The binder, an antibody Fv, covered a mostly helical surface of its target, a DUF3572 family protein. This surface offered a nonpolar patch of leucine, valine and alanine, a short acidic loop, and a phenylalanine on a neighbouring helix.

Target sequence: MKLARDRAEVLALQALAFIASDEDLLPRFLALTGMDVDGLRTAAGETGTLIAVMDFIMFDDTLVGRFAEFASLEPDVAGQIRFALAGPEVDPV

Starting design: VH: QVQLVQSGAEVKKPGSSVKVSCKASGGLFSLQLISWVRQAPGQGLEWMGGIIRTLGSANYAQKFQGRVTITADESTSTAYMELSSLRSEDTAVYYCARLMRKRKGYTFDVWGKGTTVTVSS VL: QSVLTQPPSVSAAPGQKVTISCSGSSSNIGRLSVSWYQQLPGTAPKLLIYDDDERASGIPDRFSGSKSGTSATLGITGLQTGDEADYYCGTTSAGPNPKAVFGGGTKLTVL

The two are predicted to dock like this:
């Protein structure tokens, strides 16, 4: 079954929690995106932020596996989340 | 630096409910994993449940399923634990603690000072 | 009854060494990192050791941790009267279904 946009957003918020609850991942994500803690807090629900979260996780197969374990998901769901967030309603960049 | 500040001591009658608060200072409260752990007098630590605050999702130890509700208020950076149908056996110190992943795994790296709940008739 | 088994008490004189064991199973210690918590009398628990053998910030190097198979050990050398406390091992997983397990605790008496 294809992942609905609303469910993808919920799961991507879990991915953000996965990053933010990790001593090493949170600083790396903030550095990569140029955000600080307060900026991330205010932008956490924005689609662009959630896409950046999923891109960060998907660059590393180990992180994909760890996120899947954290969220009790199958490993291929991370790609489905990313695809649903950037679906027909989001232009390619 | 994250600090967890808990509400004050409570004295309750059997059959009533108690709601303990845990206010987080600093950091990304809405993204932090907060757990509740209790300790009856002279006893060990007992995990009750935890919450992912961004989703309002909570998971509970089987022993407390049906009696405990863990919630959060993002606007005040506060987590809550409510325990209903209180019994004398629920007399304990109730701690909130933050779960953080270190290099290999997860640990409770920040603890509140505890809230004493006394249940007596 | 705790899933993680610790001796109920240990004791030694100032300056000596003690070890505190924590026995579990393949489903906890065998696959999850082990933490140790110190609880001084009348205080909240404090993280002492994480990731099996890493000291938390500010913890002196006379505290050490190790893990082998499904068992973990906390070592304390150069015992001081201020080390008198309850010590707990624990394993934790996180996620939308977090689960934490603590040992029964070990009371350390420094005589």

All structures and binding changes described here were computed, and none was measured. Numbering runs sequentially along each chain rather than by an antibody scheme, and binder residues are marked VH or VL.

At the start, VH Leu28 and VH Leu31 covered the nonpolar patch, while VH Leu55 rested on target Leu13 and Gln14. VH Met100, Arg101 and Lys102 met the acidic loop at target Asp22 and Glu23. VH Tyr106 and VL Ala94 lay against target Phe70.

## Variant 1: VH position 27

The first substitution was VH glycine 27 to leucine, in CDR-H1, where the glycine only grazed target Val37. The predicted verdict was much improved binding, and the variant became the running best.

The leucine packed against target Val37. Elsewhere, VH Met100 gained contact with target Glu23, and VH Leu28 lost contact with target Arg41. The added side chain probably helped by covering more of the nonpolar patch.

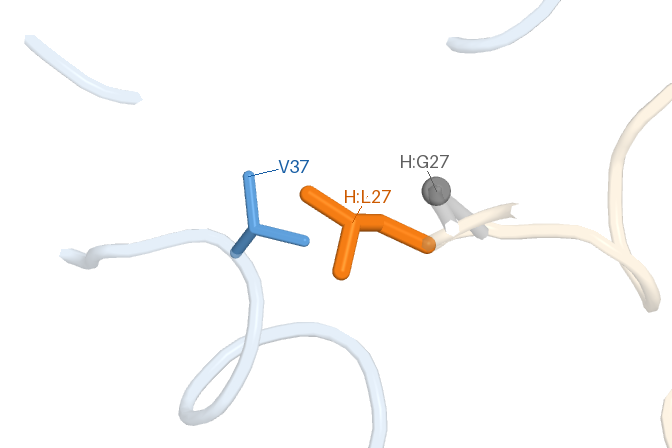
VH glycine 27 to leucine beside target Val37, with the old residue in gray, the new one in orange and the target in blue. The close-ups each come from a single predicted structure, whose polar contacts are dashed; the text follows the consensus of the predictions, so the two can differ.

## Variant 2: VH positions 28 and 106

VH leucine 28 to proline was combined with VH tyrosine 106 to histidine, in CDR-H3. The leucine had touched target Leu26, Val37 and Leu40, and the tyrosine target Phe70. Modelling suggested that the binder lost much of its affinity relative to the running best.

No reliable pose emerged, so the new contacts were unknown. Proline restricts the backbone and histidine offers a smaller, more polar ring, so either could have disturbed nonpolar packing.

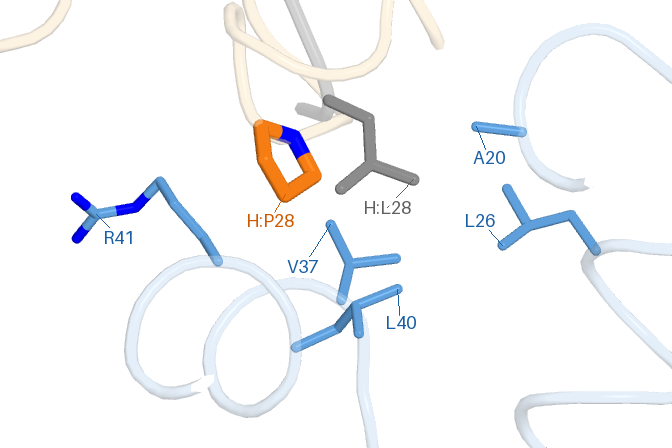
VH leucine 28 to proline, with target Ala20, Leu26, Val37, Leu40 and Arg41.

## Variant 3: VH positions 31 and 106

This variant paired VH leucine 31 to asparagine with VH tyrosine 106 to phenylalanine. The CDR-H1 leucine had rested on target Leu16 and Ala20, and the tyrosine on target Phe70. In the model, the variant behaved as a severely compromised binder beside the running best.

It could not be placed on the target with confidence. A polar amide is a plausible misfit on a nonpolar patch, but the loss of the tyrosine hydroxyl may also have mattered.

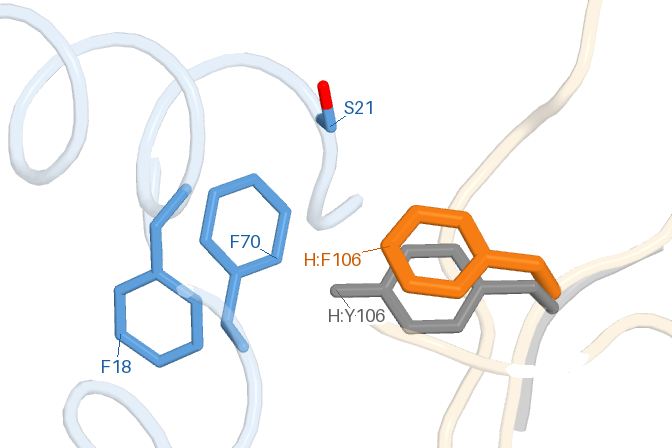
VH tyrosine 106 to phenylalanine, overlaid on the earlier pose, with target Phe18, Ser21 and Phe70.

## Variant 4: VH position 101

The substitution was VH arginine 101 to isoleucine, in CDR-H3. The arginine had formed backbone-to-backbone hydrogen bonds with target Ser21 and Glu23 and a salt bridge with target Asp22. It also lay against target Arg66, despite their like charges. In silico, affinity declined sharply relative to the running best.

The pose was uncertain. Isoleucine cannot form the salt bridge, and its branching near the backbone may also have disturbed the hydrogen bonds.

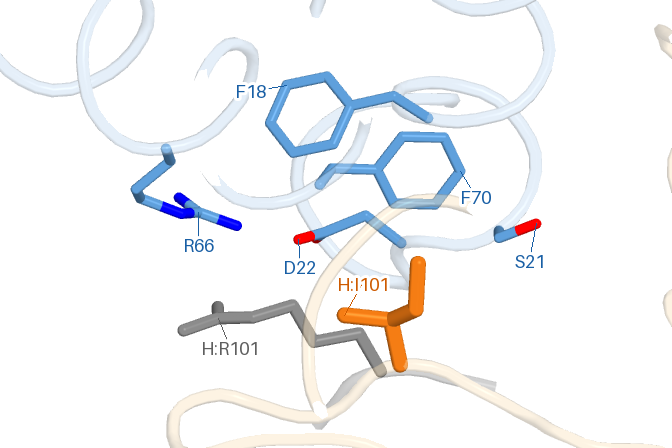
VH arginine 101 to isoleucine, overlaid on the earlier pose, with target Phe18, Ser21, Asp22, Arg66 and Phe70.

## Variant 5: VH position 106 and VL position 31

VH tyrosine 106 to leucine came with VL arginine 31 to glutamine, in CDR-L1. The tyrosine had leaned on target Phe70, while the arginine only brushed target Glu69. Together they left a far weaker predicted binder than the running best.

The model settled on no dependable arrangement. Loss of ring-to-ring packing was one possible cause and loss of a positive charge near the glutamate another, and the two could not be separated.

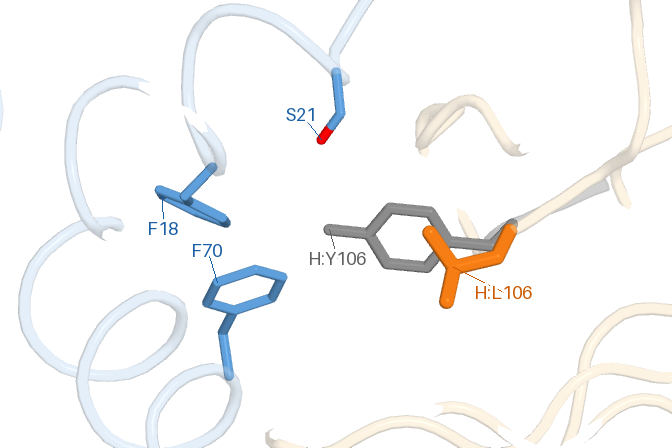
VH tyrosine 106 to leucine, with target Phe18, Ser21 and Phe70.

## Variant 6: VL position 95

VL glycine 95 to leucine added a side chain in CDR-L3, where the glycine had made only glancing contact with target Phe70. The computed verdict was much worse binding than for the running best.

There was no trustworthy pose to inspect. Glycine fits tight spaces and allows backbone angles that other residues disfavor, and this loop may have needed either property.

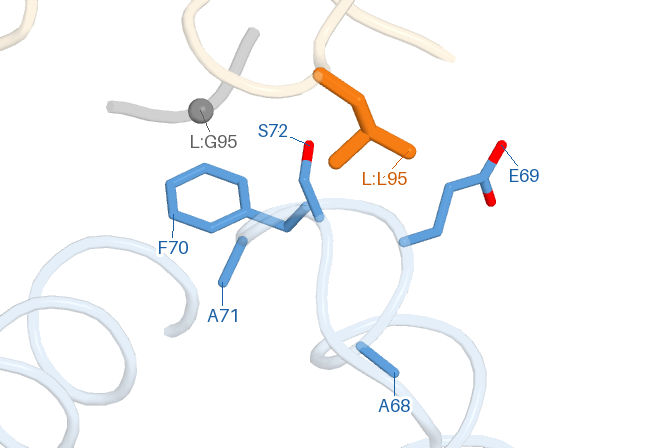
VL glycine 95 to leucine, overlaid on the earlier pose, with target residues Ala68 through Ser72.

## Variant 7: VH positions 28 and 102

VH leucine 28 to phenylalanine was joined by VH lysine 102 to arginine. The leucine had sat among target Leu26, Val37 and Leu40, and the CDR-H3 lysine had formed a salt bridge with target Glu23. Modelling suggested a large loss of affinity from the running best.

The binder's position was unresolved. Both substitutions kept their chemical class, so size or shape was the likelier problem, although neither could be singled out.

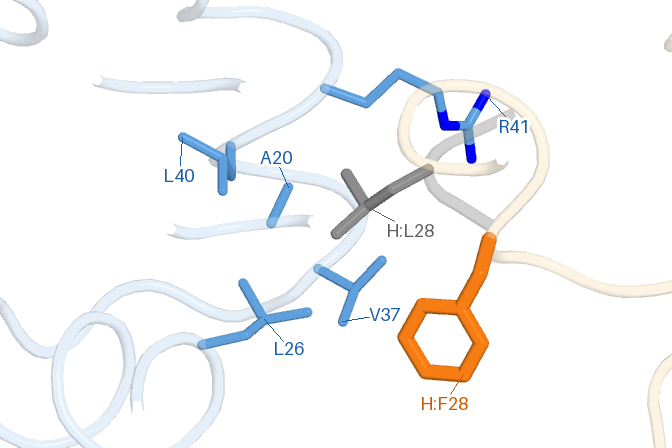
VH leucine 28 to phenylalanine, overlaid on the earlier pose, with target Ala20, Leu26, Val37, Leu40 and Arg41.

## Variant 8: VL position 95

VL glycine 95 to valine replaced the residue that skimmed target Phe70. The variant behaved computationally as a much poorer binder than the running best.

The valine packed against target Glu69 and Phe70, and VH Leu33 gained contact with target Ser21. However, VH Leu28 exchanged target Leu26 for Arg41, and VH Gln32 lost its hydrogen bond to the backbone of target Ala20. Bulk in this loop may have shifted the whole binder, at a cost that the new contacts did not repay.

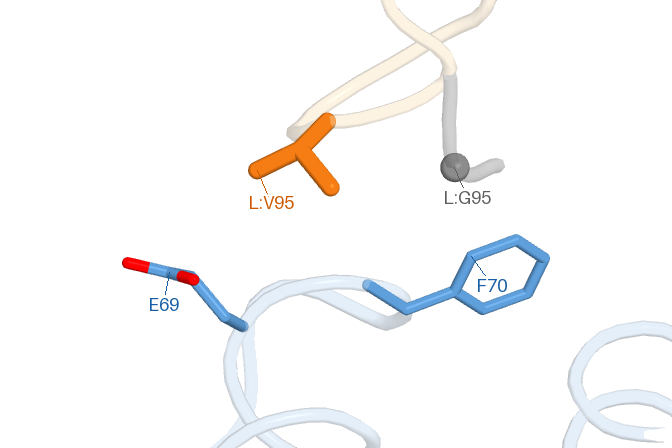
VL glycine 95 to valine, with the old binder overlaid on the new pose beside target Glu69 and Phe70.

## Variant 9: VL positions 31 and 95

VL arginine 31 to tyrosine accompanied VL glycine 95 to serine. The old residues had lightly touched target Glu69 and Phe70, respectively. In silico, affinity declined relative to the running best.

The tyrosine stayed at the fringe of target Glu69, while the serine packed against that residue and hydrogen-bonded to its backbone. VH Leu28 regained target Arg41. These added contacts did not explain the decline, which may have reflected the loss of glycine's flexibility or arginine's charge.

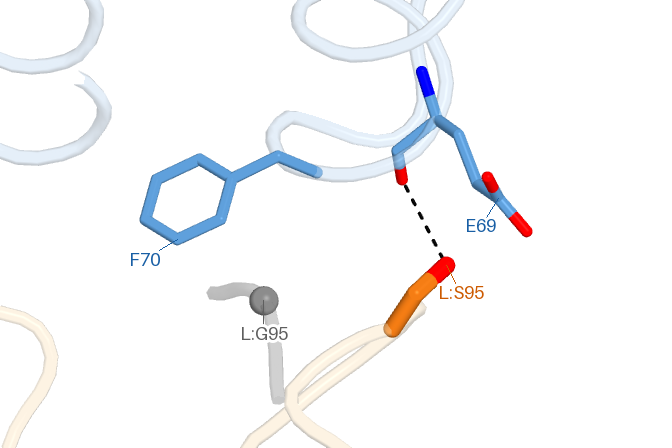
VL glycine 95 to serine, with the old binder overlaid on the new pose beside target Glu69 and Phe70.

## Variant 10: VH position 27

VH leucine 27 to asparagine changed the side chain lying against target Val37. It left a weaker predicted binder than the running best.

The asparagine hydrogen-bonded to target Asp38 and rested on target Arg41. VH Leu33 gained contact with target Ser21, while VH Met100 lost target Glu23. A surface hydrogen bond competes with water, so it was probably a poor exchange for nonpolar packing.

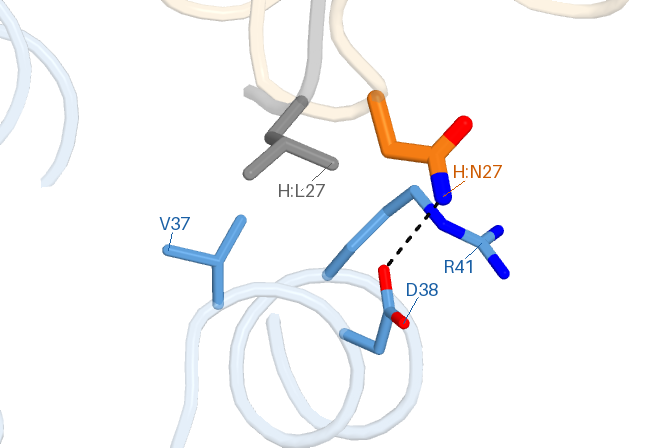
VH leucine 27 to asparagine, with target Val37, Asp38 and Arg41.

## Variant 11: VH position 31

VH leucine 31 to tyrosine altered the residue covering target Leu16 and Ala20. Modelling suggested that the binder lost affinity compared with the running best.

The tyrosine kept target Leu16 and reached Ala17 and Ala44, but gave up Ala20. VH Leu28 also picked up target Arg41. The long ring with its polar tip probably matched this helical surface less well than leucine did.

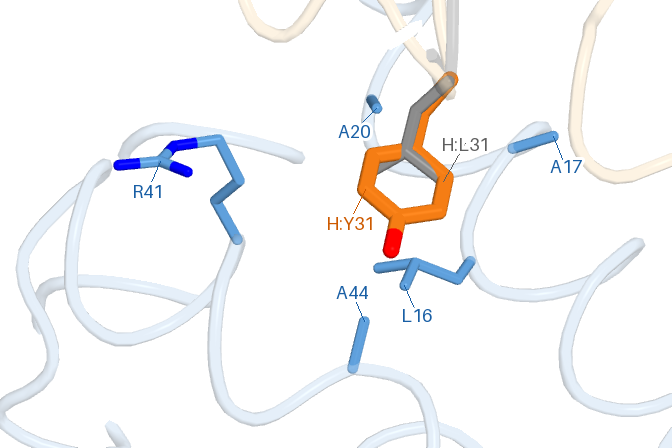
VH leucine 31 to tyrosine, with target Leu16, Ala17, Ala20, Arg41 and Ala44.

## Variant 12: VH position 101

The substitution was VH arginine 101 to tyrosine. The arginine had paired with target Asp22, lain against Arg66 and made backbone hydrogen bonds with Ser21 and Glu23. The variant was modelled as a heavily compromised binder relative to the running best.

No convincing pose was found. Since isoleucine had fared similarly, the salt bridge seemed to be worth more than any relief from repulsion by target Arg66.

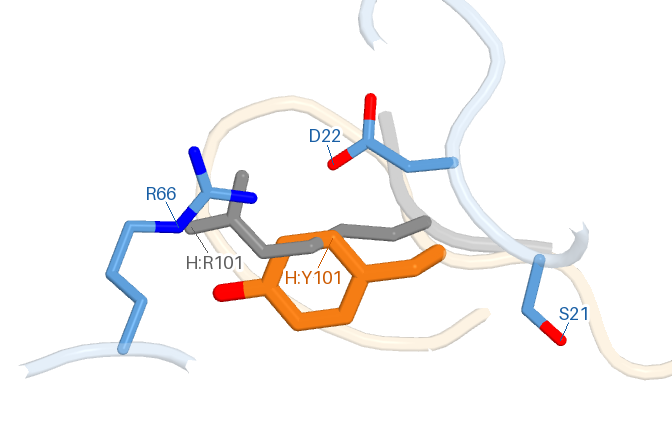
VH arginine 101 to tyrosine, overlaid on the earlier pose, with target Ser21, Asp22 and Arg66.

## Variant 13: VH position 53

VH arginine 53 to serine changed a CDR-H2 residue that had no consistent contact with the target. In silico, affinity improved over the running best, and the substitution was carried forward with VH Leu27.

The serine made no lasting contact either, so contacts did not explain the gain. A small, neutral residue might have helped the loop position its neighbours.

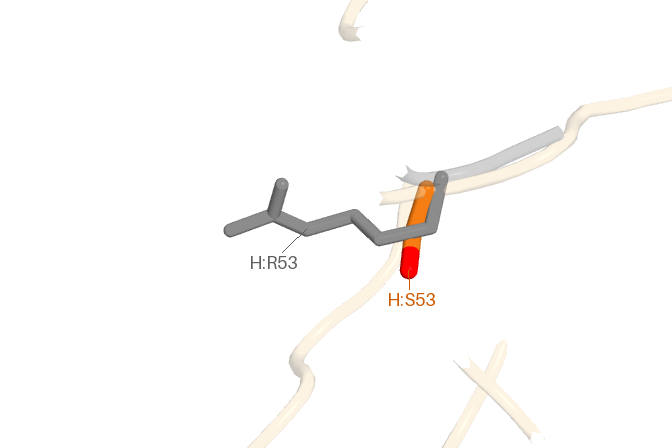
VH arginine 53 to serine, with no target residue near enough to be drawn.

## Variant 14: VH positions 33 and 103

VH leucine 33 to proline, in CDR-H1, was combined with VH arginine 103 to glycine, in CDR-H3. In the running best, the leucine only grazed target Ser21, and the arginine target Glu23 and Asp24. The pair left a stronger predicted binder, which became the running best.

The proline still brushed target Ser21 and the glycine target Glu23, so the contacts offered no clear cause. Both residues alter backbone preferences, and either might have favored the bound shape of its loop.

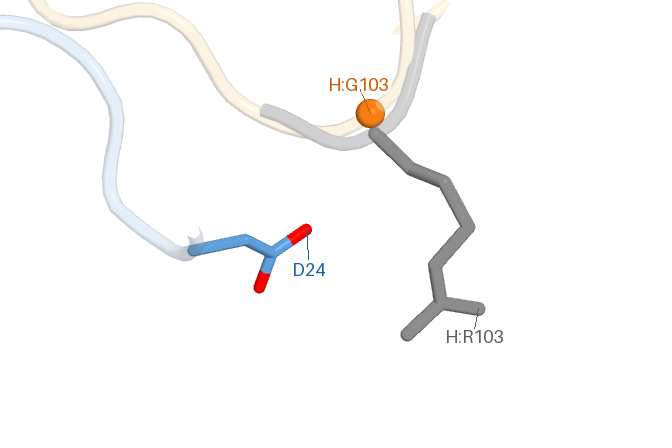
VH arginine 103 to glycine, with target Asp24.

## Variant 15: VH position 106

VH tyrosine 106 to arginine replaced the ring resting on target Phe70. The predicted verdict was far worse binding than for the running best.

The arginine made only marginal contact with target Phe70. As a lone substitution, this was direct evidence for the tyrosine's importance, probably because a flexible, charged side chain could not reproduce its aromatic packing.

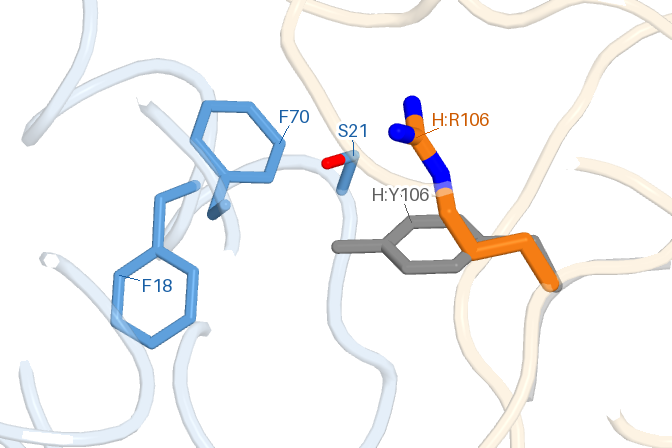
VH tyrosine 106 to arginine, with target Phe18, Ser21 and Phe70.

## Variant 16: VH positions 27 and 102

VH leucine 27 to asparagine was paired with VH lysine 102 to phenylalanine. By this stage the leucine only skimmed target Arg41, while the lysine kept its salt bridge with target Glu23. Modelling suggested that affinity fell far below that of the running best.

The asparagine lay against target Val37, and the phenylalanine touched target Glu23 without pairing its charge. The asparagine had already been unfavorable alone, and the missing salt bridge plausibly added to the cost.

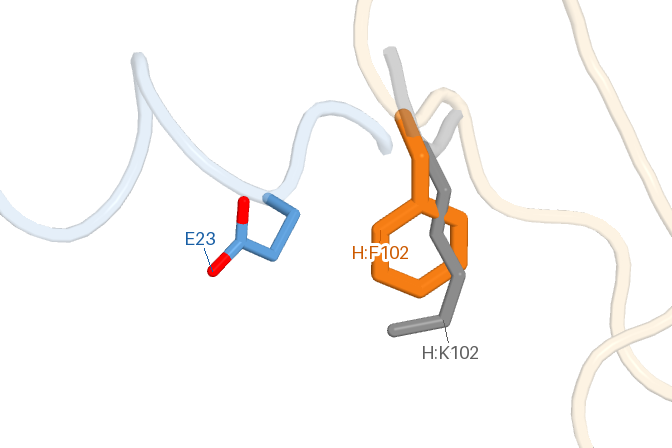
VH lysine 102 to phenylalanine, with target Glu23.

## The resulting design and its target

The overall best was variant 14. It carried four substitutions, all in VH: glycine 27 to leucine, leucine 33 to proline, arginine 53 to serine and arginine 103 to glycine. Its predicted binding was far better than the starting design's, and its interface was modelled with confidence.

Final design: VH: QVQLVQSGAEVKKPGSSVKVSCKASGLLFSLQPISWVRQAPGQGLEWMGGIISTLGSANYAQKFQGRVTITADESTSTAYMELSSLRSEDTAVYYCARLMRKGKGYTFDVWGKGTTVTVSS VL: QSVLTQPPSVSAAPGQKVTISCSGSSSNIGRLSVSWYQQLPGTAPKLLIYDDDERASGIPDRFSGSKSGTSATLGITGLQTGDEADYYCGTTSAGPNPKAVFGGGTKLTVL

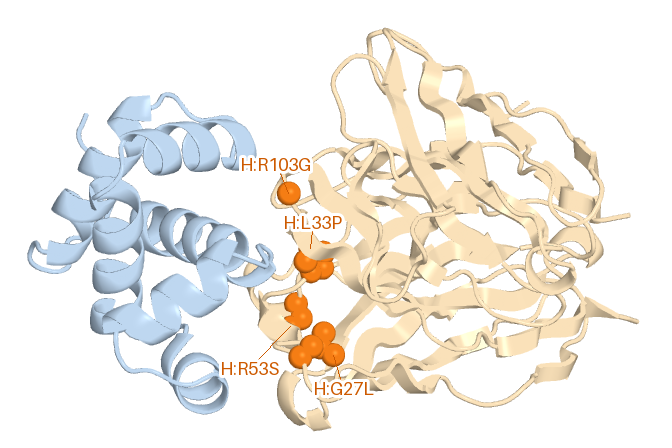
The final complex, with the target in pale blue, the binder in pale orange and side chains that differ from the start as orange spheres.

On the target's nonpolar patch, the predictions favored aliphatic side chains: VH Leu28 against target Val37 and Arg41, and VH Leu31 against target Leu16, Ala17 and Ala20. Leucine was also preferred at VH position 27, although its final contact was slight. At the acidic loop they favored positive partners, VH Arg101 for target Asp22 and VH Lys102 for target Glu23, and at target Phe70 they favored the ring of VH Tyr106. The evidence for VH positions 28 and 102 came only from paired substitutions. VH Gln32, Ile52, Thr54, Leu55 and Met100 and VL Pro96 completed the interface but were never varied.

Away from the main contacts, the predictions favored serine at VH position 53, proline and glycine together at VH positions 33 and 103, and glycine at VL position 95. They disfavored bulk at that VL position, asparagine or larger rings in place of the leucines on the nonpolar patch, replacement of VH Tyr106, and the loss of either salt bridge to the acidic loop.